# Designing a minibinder against endoribonuclease YbeY

The target is endoribonuclease YbeY from the Patescibacteria group.

Target sequence: MTDNFEVLNMTKGTLPSVPFEKIKTAILGEKYDLSLVFCGNRKSRELNRTYRDKDYPTNVLSFPLDKKSGEIFINPHVAKREASKFDKNYKNFVGFLFIHGCLHLKGMEHGSTMEKAELKFCKEFGI

Starting binder sequence: MSEKVKKFLEKYKEKVEKIGPSKEVEKRYQEALKEAKKKGLSKKEFRAFRVLARLIFAAIYSR

Predicted starting complex, target first:
Amino acid sequence: MTDNFEVLNMTKGTLPSVPFEKIKTAILGEKYDLSLVFCGNRKSRELNRTYRDKDYPTNVLSFPLDKKSGEIFINPHVAKREASKFDKNYKNFVGFLFIHGCLHLKGMEHGSTMEKAELKFCKEFGI
Amino acid sequence: MSEKVKKFLEKYKEKVEKIGPSKEVEKRYQEALKEAKKKGLSKKEFRAFRVLARLIFAAIYSR
Repeated sequence: MTDNFEVLNMTKGTLPSVPFEKIKTAILGEKYDLSLVFCGNRKSRELNRTYRDKDYPTNVLSFPLDKKSGEIFINPHVAKREASKFDKNYKNFVGFLFIHGCLHLKGMEHGSTMEKAELKFCKEFGI
Repeated sequence: MSEKVKKFLEKYKEKVEKIGPSKEVEKRYQEALKEAKKKGLSKKEFRAFRVLARLIFAAIYSR
């Protein structure tokens, strides 16, 4: 882990073998200060309720802190449940969610430009 | 977690109990980060504070 990327696993499961640091660097650059947090349904629901006014757990939430720092929270329980809906295994879906979160932190919004970027980075990293 | 981070977080748990709408919660969270930058935390300590404080704010407001 570099000094600008930290992964915190608050769940009991093991992390999938996604190259998170390489992906983060490709999208956000080495100097972007990113925290990636894996958390369960309770914490995900609390975040979603408080900051998005939605009272249910979700798969990924991104929080920009400033222009060079941010947070991504991924819920492995929801990700495992939803992976097949996106035609991905669990590992690749977590990778996709992380790419998606990084693109949001870079300032992209949902649309064809973001979808093209997602396809590009998924192909680059075998996701 | 360092004792500096732990003590600072305990102060904010008591402070945020009556936070209103979600936009106000984000404002209060950003204020907490600004105050934490003044406390001489190491980079790792500040990063831990910001993640844990986010979760604490979410837990309190979601009740």

All structures and binding outcomes here are predictions from computed models of the interface, not measurements.

## Step 1

Problem: What happens when R50E and F57L are made together in the binder's third helix?

Solution: The pair is predicted to weaken binding greatly and is discarded. No reliable bound arrangement emerges. Binder Arg50 normally forms a salt bridge with target Asp33, hydrogen-bonds to its backbone and to Ser35, and rests against Leu65, while binder Phe57 only grazes target Thr50 and Tyr51. Glutamate would probably repel Asp33, although the mutations are not tested separately.

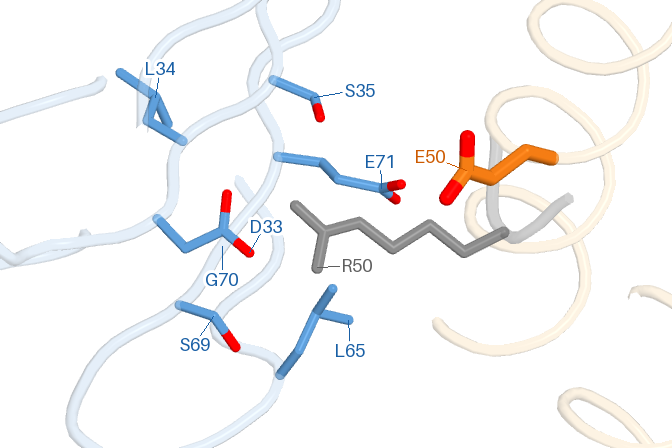
R50E is shown near target Asp33, Ser35 and Leu65, with the old side chain gray, the new one orange and target residues blue. Each close-up shows one of several predicted models, with close polar atoms joined by dashes; the text follows the consensus of the predictions, so the two can differ.

## Step 2

Problem: How do V25R in the second helix and K43W in the third affect the design?

Solution: They are expected to hurt, so neither is kept. Binder Val25 lies against target Thr50 and Tyr51. Arginine gains a hydrogen bond to the Thr50 backbone and a salt bridge to Asp53, but leaves Tyr51. Binder Trp43 touches target Asp3, Asn4 and Asp33 without lysine's hydrogen bonds to the first two. Either loss could outweigh the gains.

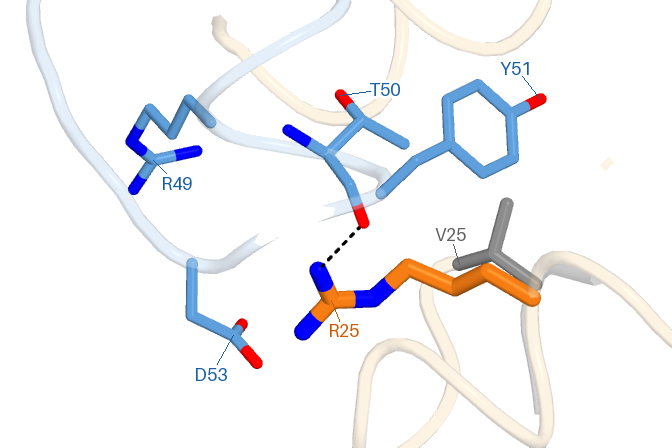
V25R is shown with target Thr50, Tyr51 and Asp53.

## Step 3

Problem: What does Q30D do in the second helix?

Solution: It is predicted to be harmless but brings no gain, and the working design stays unchanged. Binder Gln30 only brushes target Pro64 and Leu65, and the shorter aspartate makes no lasting contact. There is apparently little here to lose.

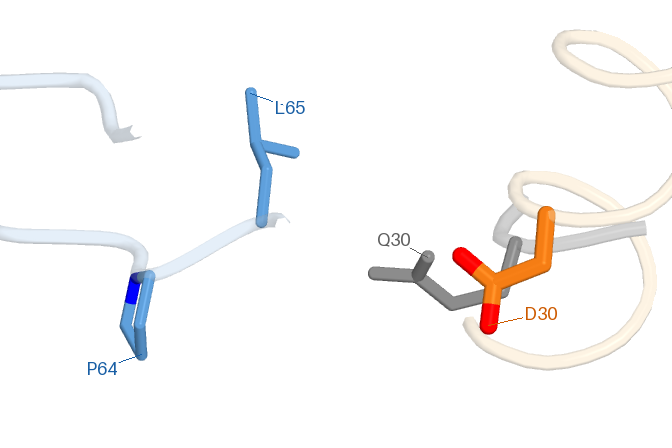
Q30D is shown near target Pro64 and Leu65.

## Step 4

Problem: How does the design respond to two phenylalanines, L33F in the second helix and R50F in the third?

Solution: This variant is inferior by the score and is dropped. Binder position 33 loses its faint contact with target Leu65. Binder Phe50 still meets Leu65, but its ring cannot replace arginine's bonds to Asp33 and Ser35. The binder shifts, gaining a salt bridge from its Lys43 to target Asp33 but losing the hydrogen bond from its Tyr29 to target Glu71. Together with step 1, this suggests that Arg50 helps position the binder.

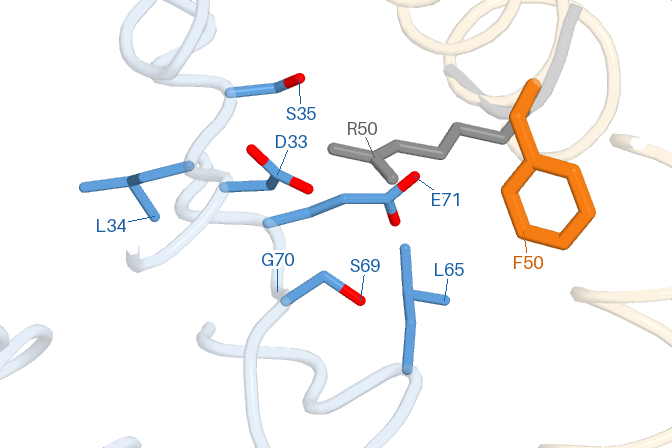
R50F is shown with target Asp33, Ser35 and Leu65.

## Step 5

Problem: What follows from the neighboring mutations R54S and L55I in the third helix?

Solution: Both are rejected, as the pair is predicted to be very harmful. The model finds no convincing complex. Binder Arg54 normally lies against target Leu47, Tyr51, Phe63 and Phe73 and ends in a salt bridge to Glu71. Serine has neither the reach nor the charge for this. Isoleucine's branching may also disturb the fit of binder position 55 against target Met10, Lys43, Leu47 and Phe73.

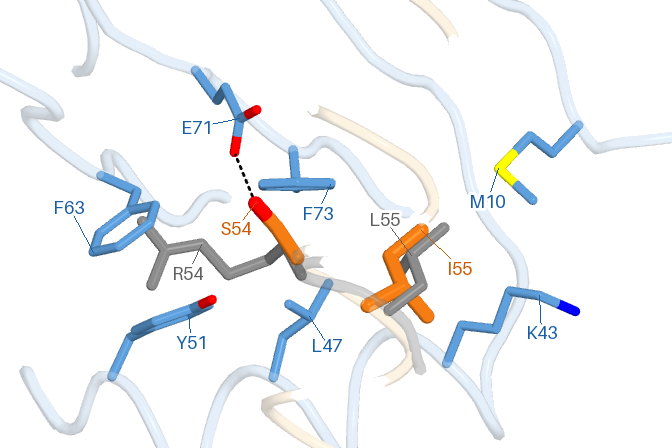
R54S and L55I are shown among target Met10, Leu47, Tyr51, Phe63, Glu71 and Phe73.

## Step 6

Problem: What is the effect of R47Y and R54Y, both in the third helix?

Solution: Predicted binding weakens sharply, and the working design stands. The binder's placement becomes uncertain. Its Arg47 ordinarily forms salt bridges with target Glu6 and Asp33 and a hydrogen bond to the Asp3 backbone, while its Arg54 pairs with target Glu71. Neutral tyrosines cannot form salt bridges, a likely cost on this acidic surface.

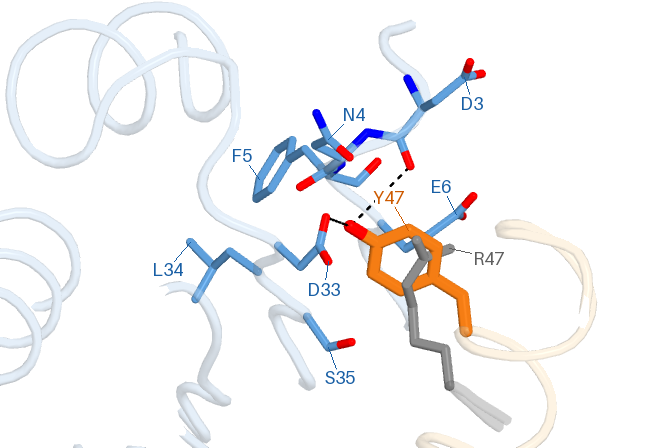
R47Y is shown near target Asp3, Glu6 and Asp33.

## Step 7

Problem: Does S62A, near the end of the third helix, make a difference?

Solution: It is expected neither to help nor to hurt, and is not adopted. Like serine, binder Ala62 touches target Glu46 and Arg49 and hydrogen-bonds to Thr50 through its own backbone. The serine hydroxyl therefore seems dispensable.

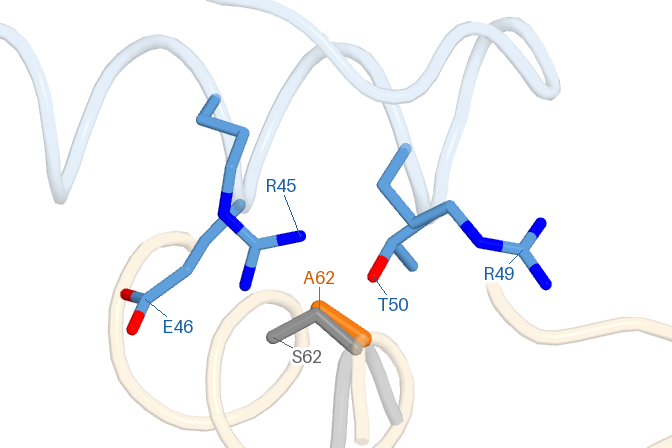
S62A is shown with target Glu46, Arg49 and Thr50.

## Step 8

Problem: How does A58K in the third helix fare?

Solution: The mutation is expected to hurt badly and is set aside. Binder Ala58 nestles against Glu46 and Leu47 in a target helix, with its backbone hydrogen-bonded to Thr50. Lysine trades these contacts for a salt bridge to Glu46, and binder Ser62 also loses its bond to target Thr50. The long side chain probably keeps the helices from sitting closely together.

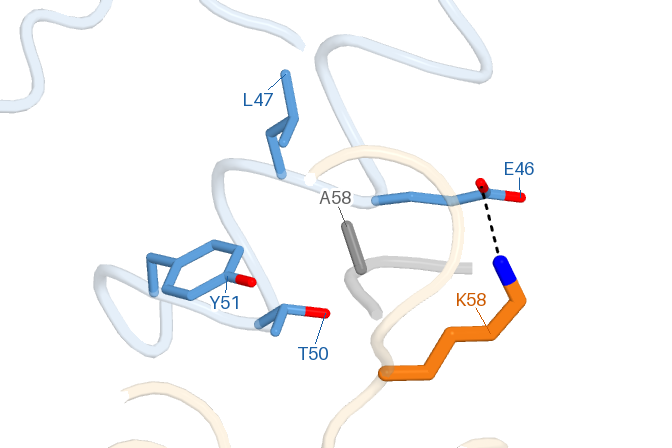
A58K is shown beside target Glu46, Leu47 and Thr50.

## Step 9

Problem: What do A58F and Y61Q do together in the third helix?

Solution: They are far inferior by the score, so neither goes forward. Binder Phe58 touches target Leu47, Thr50 and Phe63 and retains the backbone hydrogen bond, but leaves Glu46. Binder position 61 only skims target Thr50 either way. Farther off, binder Val25 loses target Tyr51, and binder Tyr29 loses its bond to target Glu71. The bulky ring may be displacing the binder, though Y61Q could contribute.

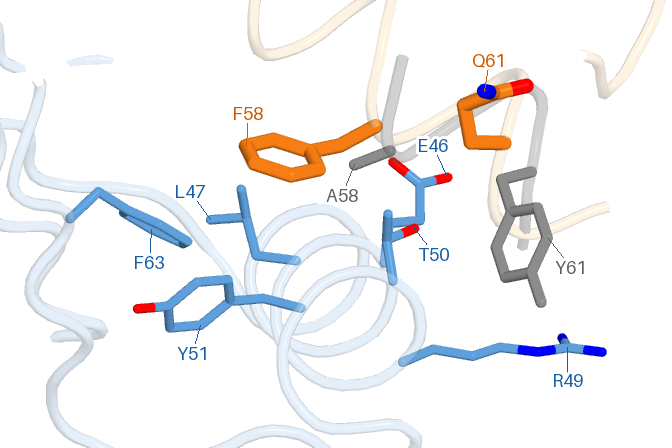
A58F and Y61Q are shown with target Glu46, Leu47, Thr50 and Phe63.

## Step 10

Problem: What comes of pairing Y29Q in the second helix with R54K in the third?

Solution: The combination is predicted to be harmful and is not retained. Binder Lys54 keeps arginine's hydrophobic neighbors and its salt bridge to target Glu71. Binder Gln29 hydrogen-bonds to target Tyr51, giving up tyrosine's contact with Leu65 and bond to Glu71. Binder Arg50 also swaps its bond to target Ser35 for one to Glu71. Losing the tyrosine is a plausible cause, but lysine may also be a poorer fit.

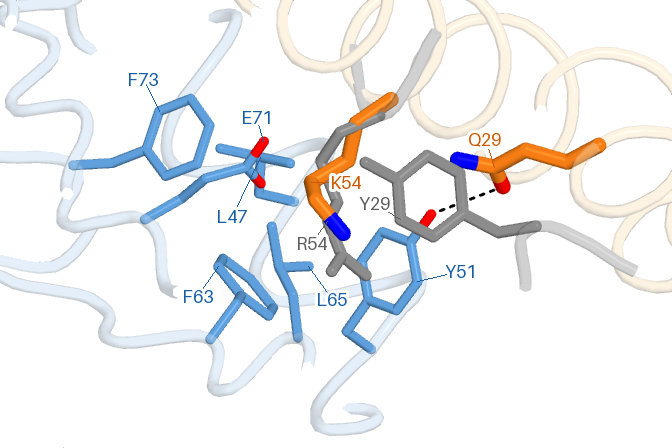
Y29Q and R54K are shown with target Tyr51, Phe63, Leu65 and Glu71.

## Step 11

Problem: What does A58V do in the third helix?

Solution: Valine is predicted to weaken binding, so alanine stays. Binder Val58 touches target Glu46, Leu47, Thr50 and Tyr51, but its backbone bond to Thr50 disappears, as does that of binder Ser62. New polar contacts elsewhere do not compensate. Every larger residue tried here appears in a poorer design, suggesting that space is tight.

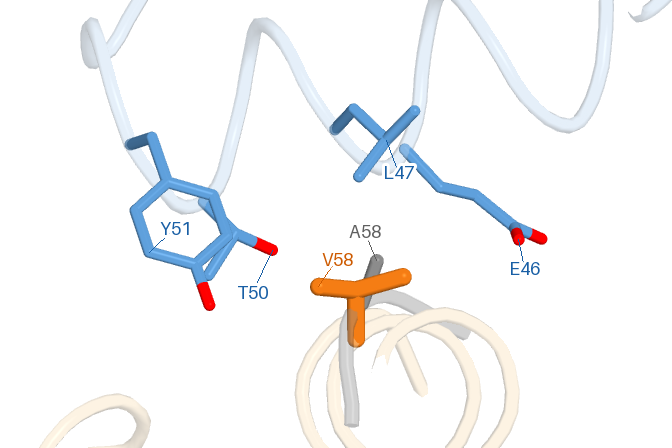
A58V is shown among target Glu46, Leu47, Thr50 and Tyr51.

## Step 12

Problem: How do V25P in the second helix and F57V in the third change the prediction?

Solution: The pair is expected to help, and both mutations enter the working design. Binder Pro25 rests on target Thr50 and Tyr51 as valine does, and binder position 57 still only grazes them. Binder Arg54 adds close packing against target Glu71. These small differences do not clearly explain the gain, and neither mutation can be credited alone.

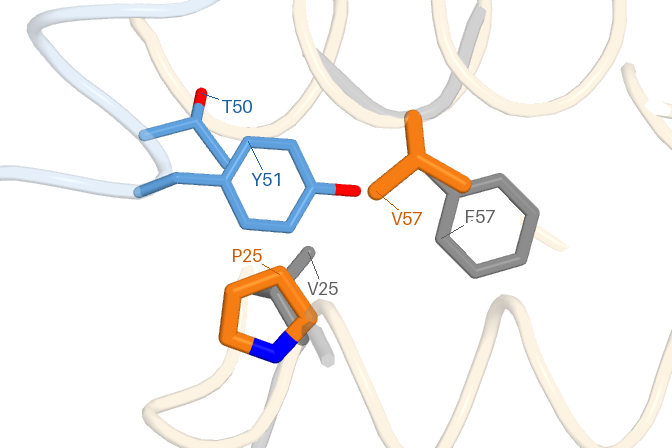
V25P and F57V are shown near target Thr50 and Tyr51.

## Step 13

Problem: What results from two charge reversals, K11E in the first helix and K23E in a loop?

Solution: They are predicted to be helpful, and both are carried forward. Neither position touches the target steadily before or after, and binder Ser62 even loses its backbone bond to target Thr50. The contacts do not account for this result. Overall charge or binder stability might be involved.

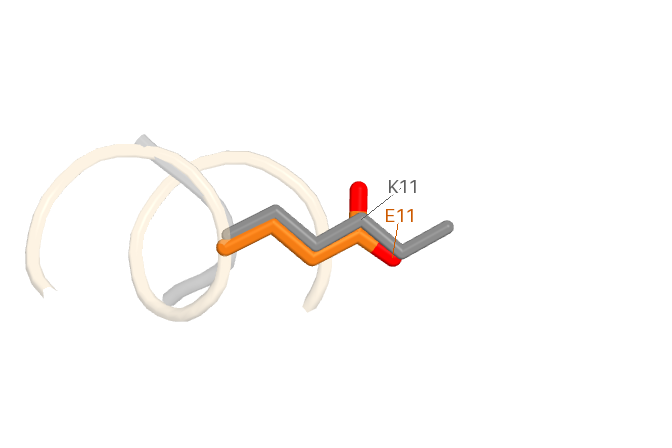
K11E is shown with no target residue close enough to be drawn.

## Step 14

Problem: How does the working design take P25E in the second helix with L55M in the third?

Solution: Predicted binding is much weaker, so both are discarded. Binder Glu25 abandons proline's contacts with target Thr50 and Tyr51. Binder Met55 still meets target Met10, Lys43 and Phe73, but misses Leu47. Both mutations remove packing against the same target helix, which may explain the drop.

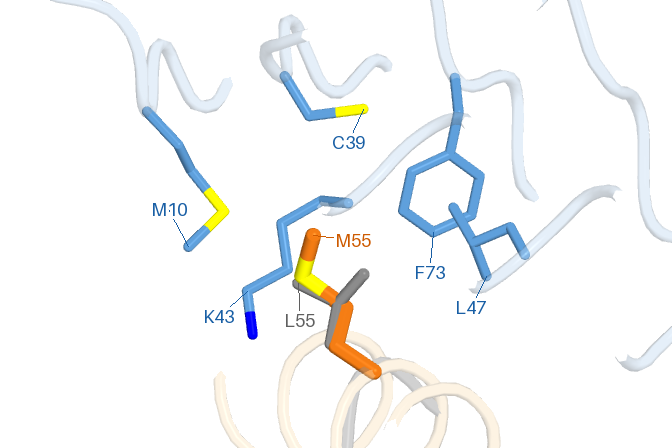
L55M is shown with target Met10, Lys43, Leu47 and Phe73.

## Step 15

Problem: What is the effect of L52F in the third helix?

Solution: This mutation is predicted to strengthen binding and joins the working design. Binder Leu52 hardly reaches target Met10, whereas phenylalanine settles against both Leu8 and Met10. Binder Arg50 also recovers a hydrogen bond to the target's Asp33 backbone. The larger ring probably covers hydrophobic surface that leucine leaves exposed.

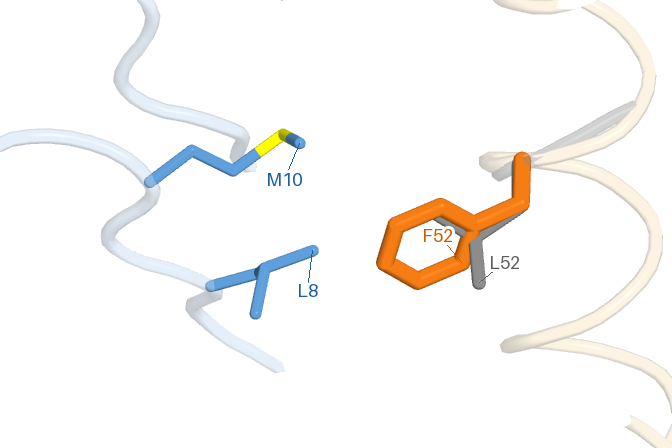
L52F is shown beside target Leu8 and Met10.

## Step 16

Problem: How does A48K in the third helix compare?

Solution: It is about level by the score and is left out. Binder Ala48 has no stable target contact, while lysine forms a salt bridge with target Glu6. That residue already pairs with binder Arg47 in the starting complex, so a second partner may add little.

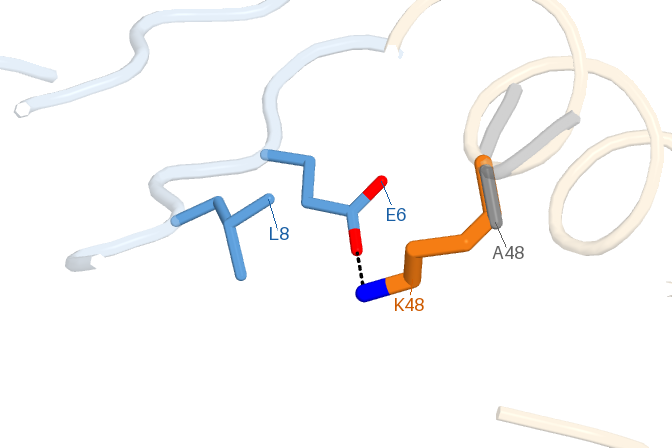
A48K is shown near target Glu6 and Leu8.

## Step 17

Problem: What happens with Q30R in the second helix and S42T in a loop?

Solution: The pair is predicted to be harmless without helping, and the working design is unchanged. Binder Gln30 now lacks any steady contact, whereas arginine reaches the backbones of target Pro64 and Leu65 with hydrogen bonds and leans on Leu65. Binder position 42 makes no lasting contact with either side chain.

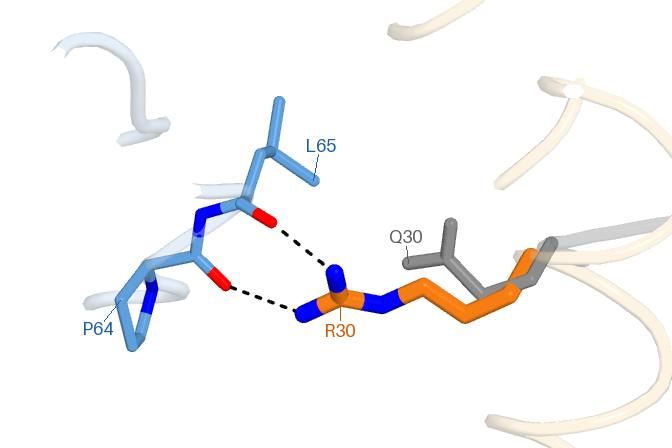
Q30R is shown with target Pro64 and Leu65.

## Step 18

Problem: What does Q30R do by itself?

Solution: Predicted binding again stays about the same, so glutamine remains. Binder Arg30 makes the same contacts with target Pro64 and Leu65, so S42T is unlikely to be masking a benefit in step 17. These bonds may merely offset the cost of restraining a flexible side chain and displacing water.

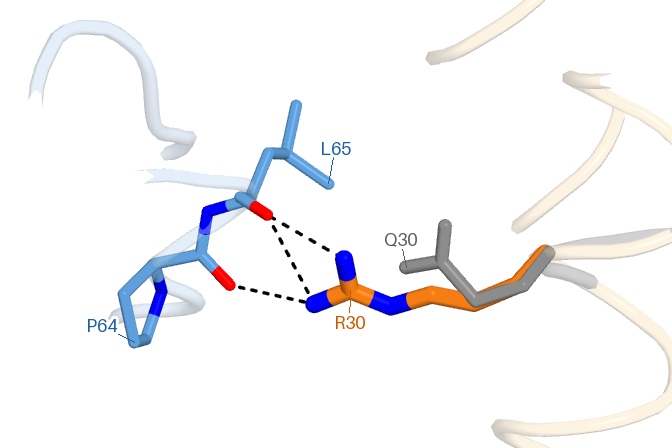
Q30R alone is shown near target Pro64 and Leu65.

## What the predictions favor

The best design carries K11E, K23E, V25P, L52F and F57V. It is far superior to the starting binder by the score, and its interface is modeled with confidence.

Final binder sequence: MSEKVKKFLEEYKEKVEKIGPSEEPEKRYQEALKEAKKKGLSKKEFRAFRVFARLIVAAIYSR

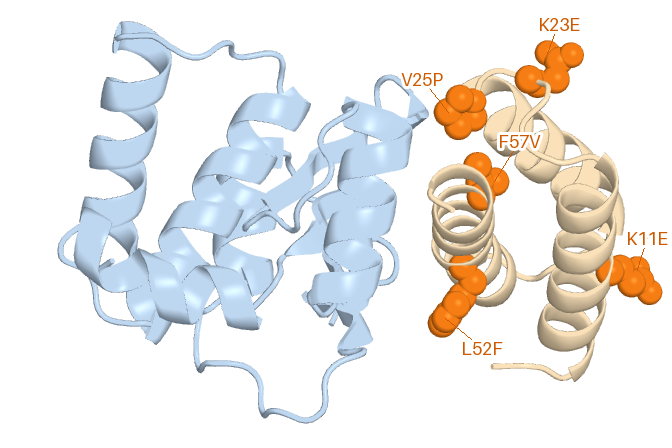
The final complex shows the target in pale blue, the binder in pale orange and the side chains that differ from the start as orange spheres.

The predictions favor a binder whose third helix presents long, positive side chains to the target's acidic residues. Binder Arg47 meets target Glu6 and Asp33, Arg50 meets Asp33 and Ser35, and Arg54 reaches Glu71 across a hydrophobic patch. Every variant replacing one of these arginines fares worse, although each carries a second mutation.

Hydrophobic fit matters alongside charge. The models favor binder Phe52 against target Leu8 and Met10, Leu55 against Leu47 and Phe73, and a small alanine at position 58, close to the target helix. In the binder's second helix, they favor a compact nonpolar residue at 25, facing target Thr50 and Tyr51, and retain Tyr29 against target Leu65 and Glu71.

The predictions argue against bulk at binder position 58, charge at 25, and acidic or aromatic substitutes for the three arginines. Extra polar contacts from binder positions 30 and 48 bring no expected gain.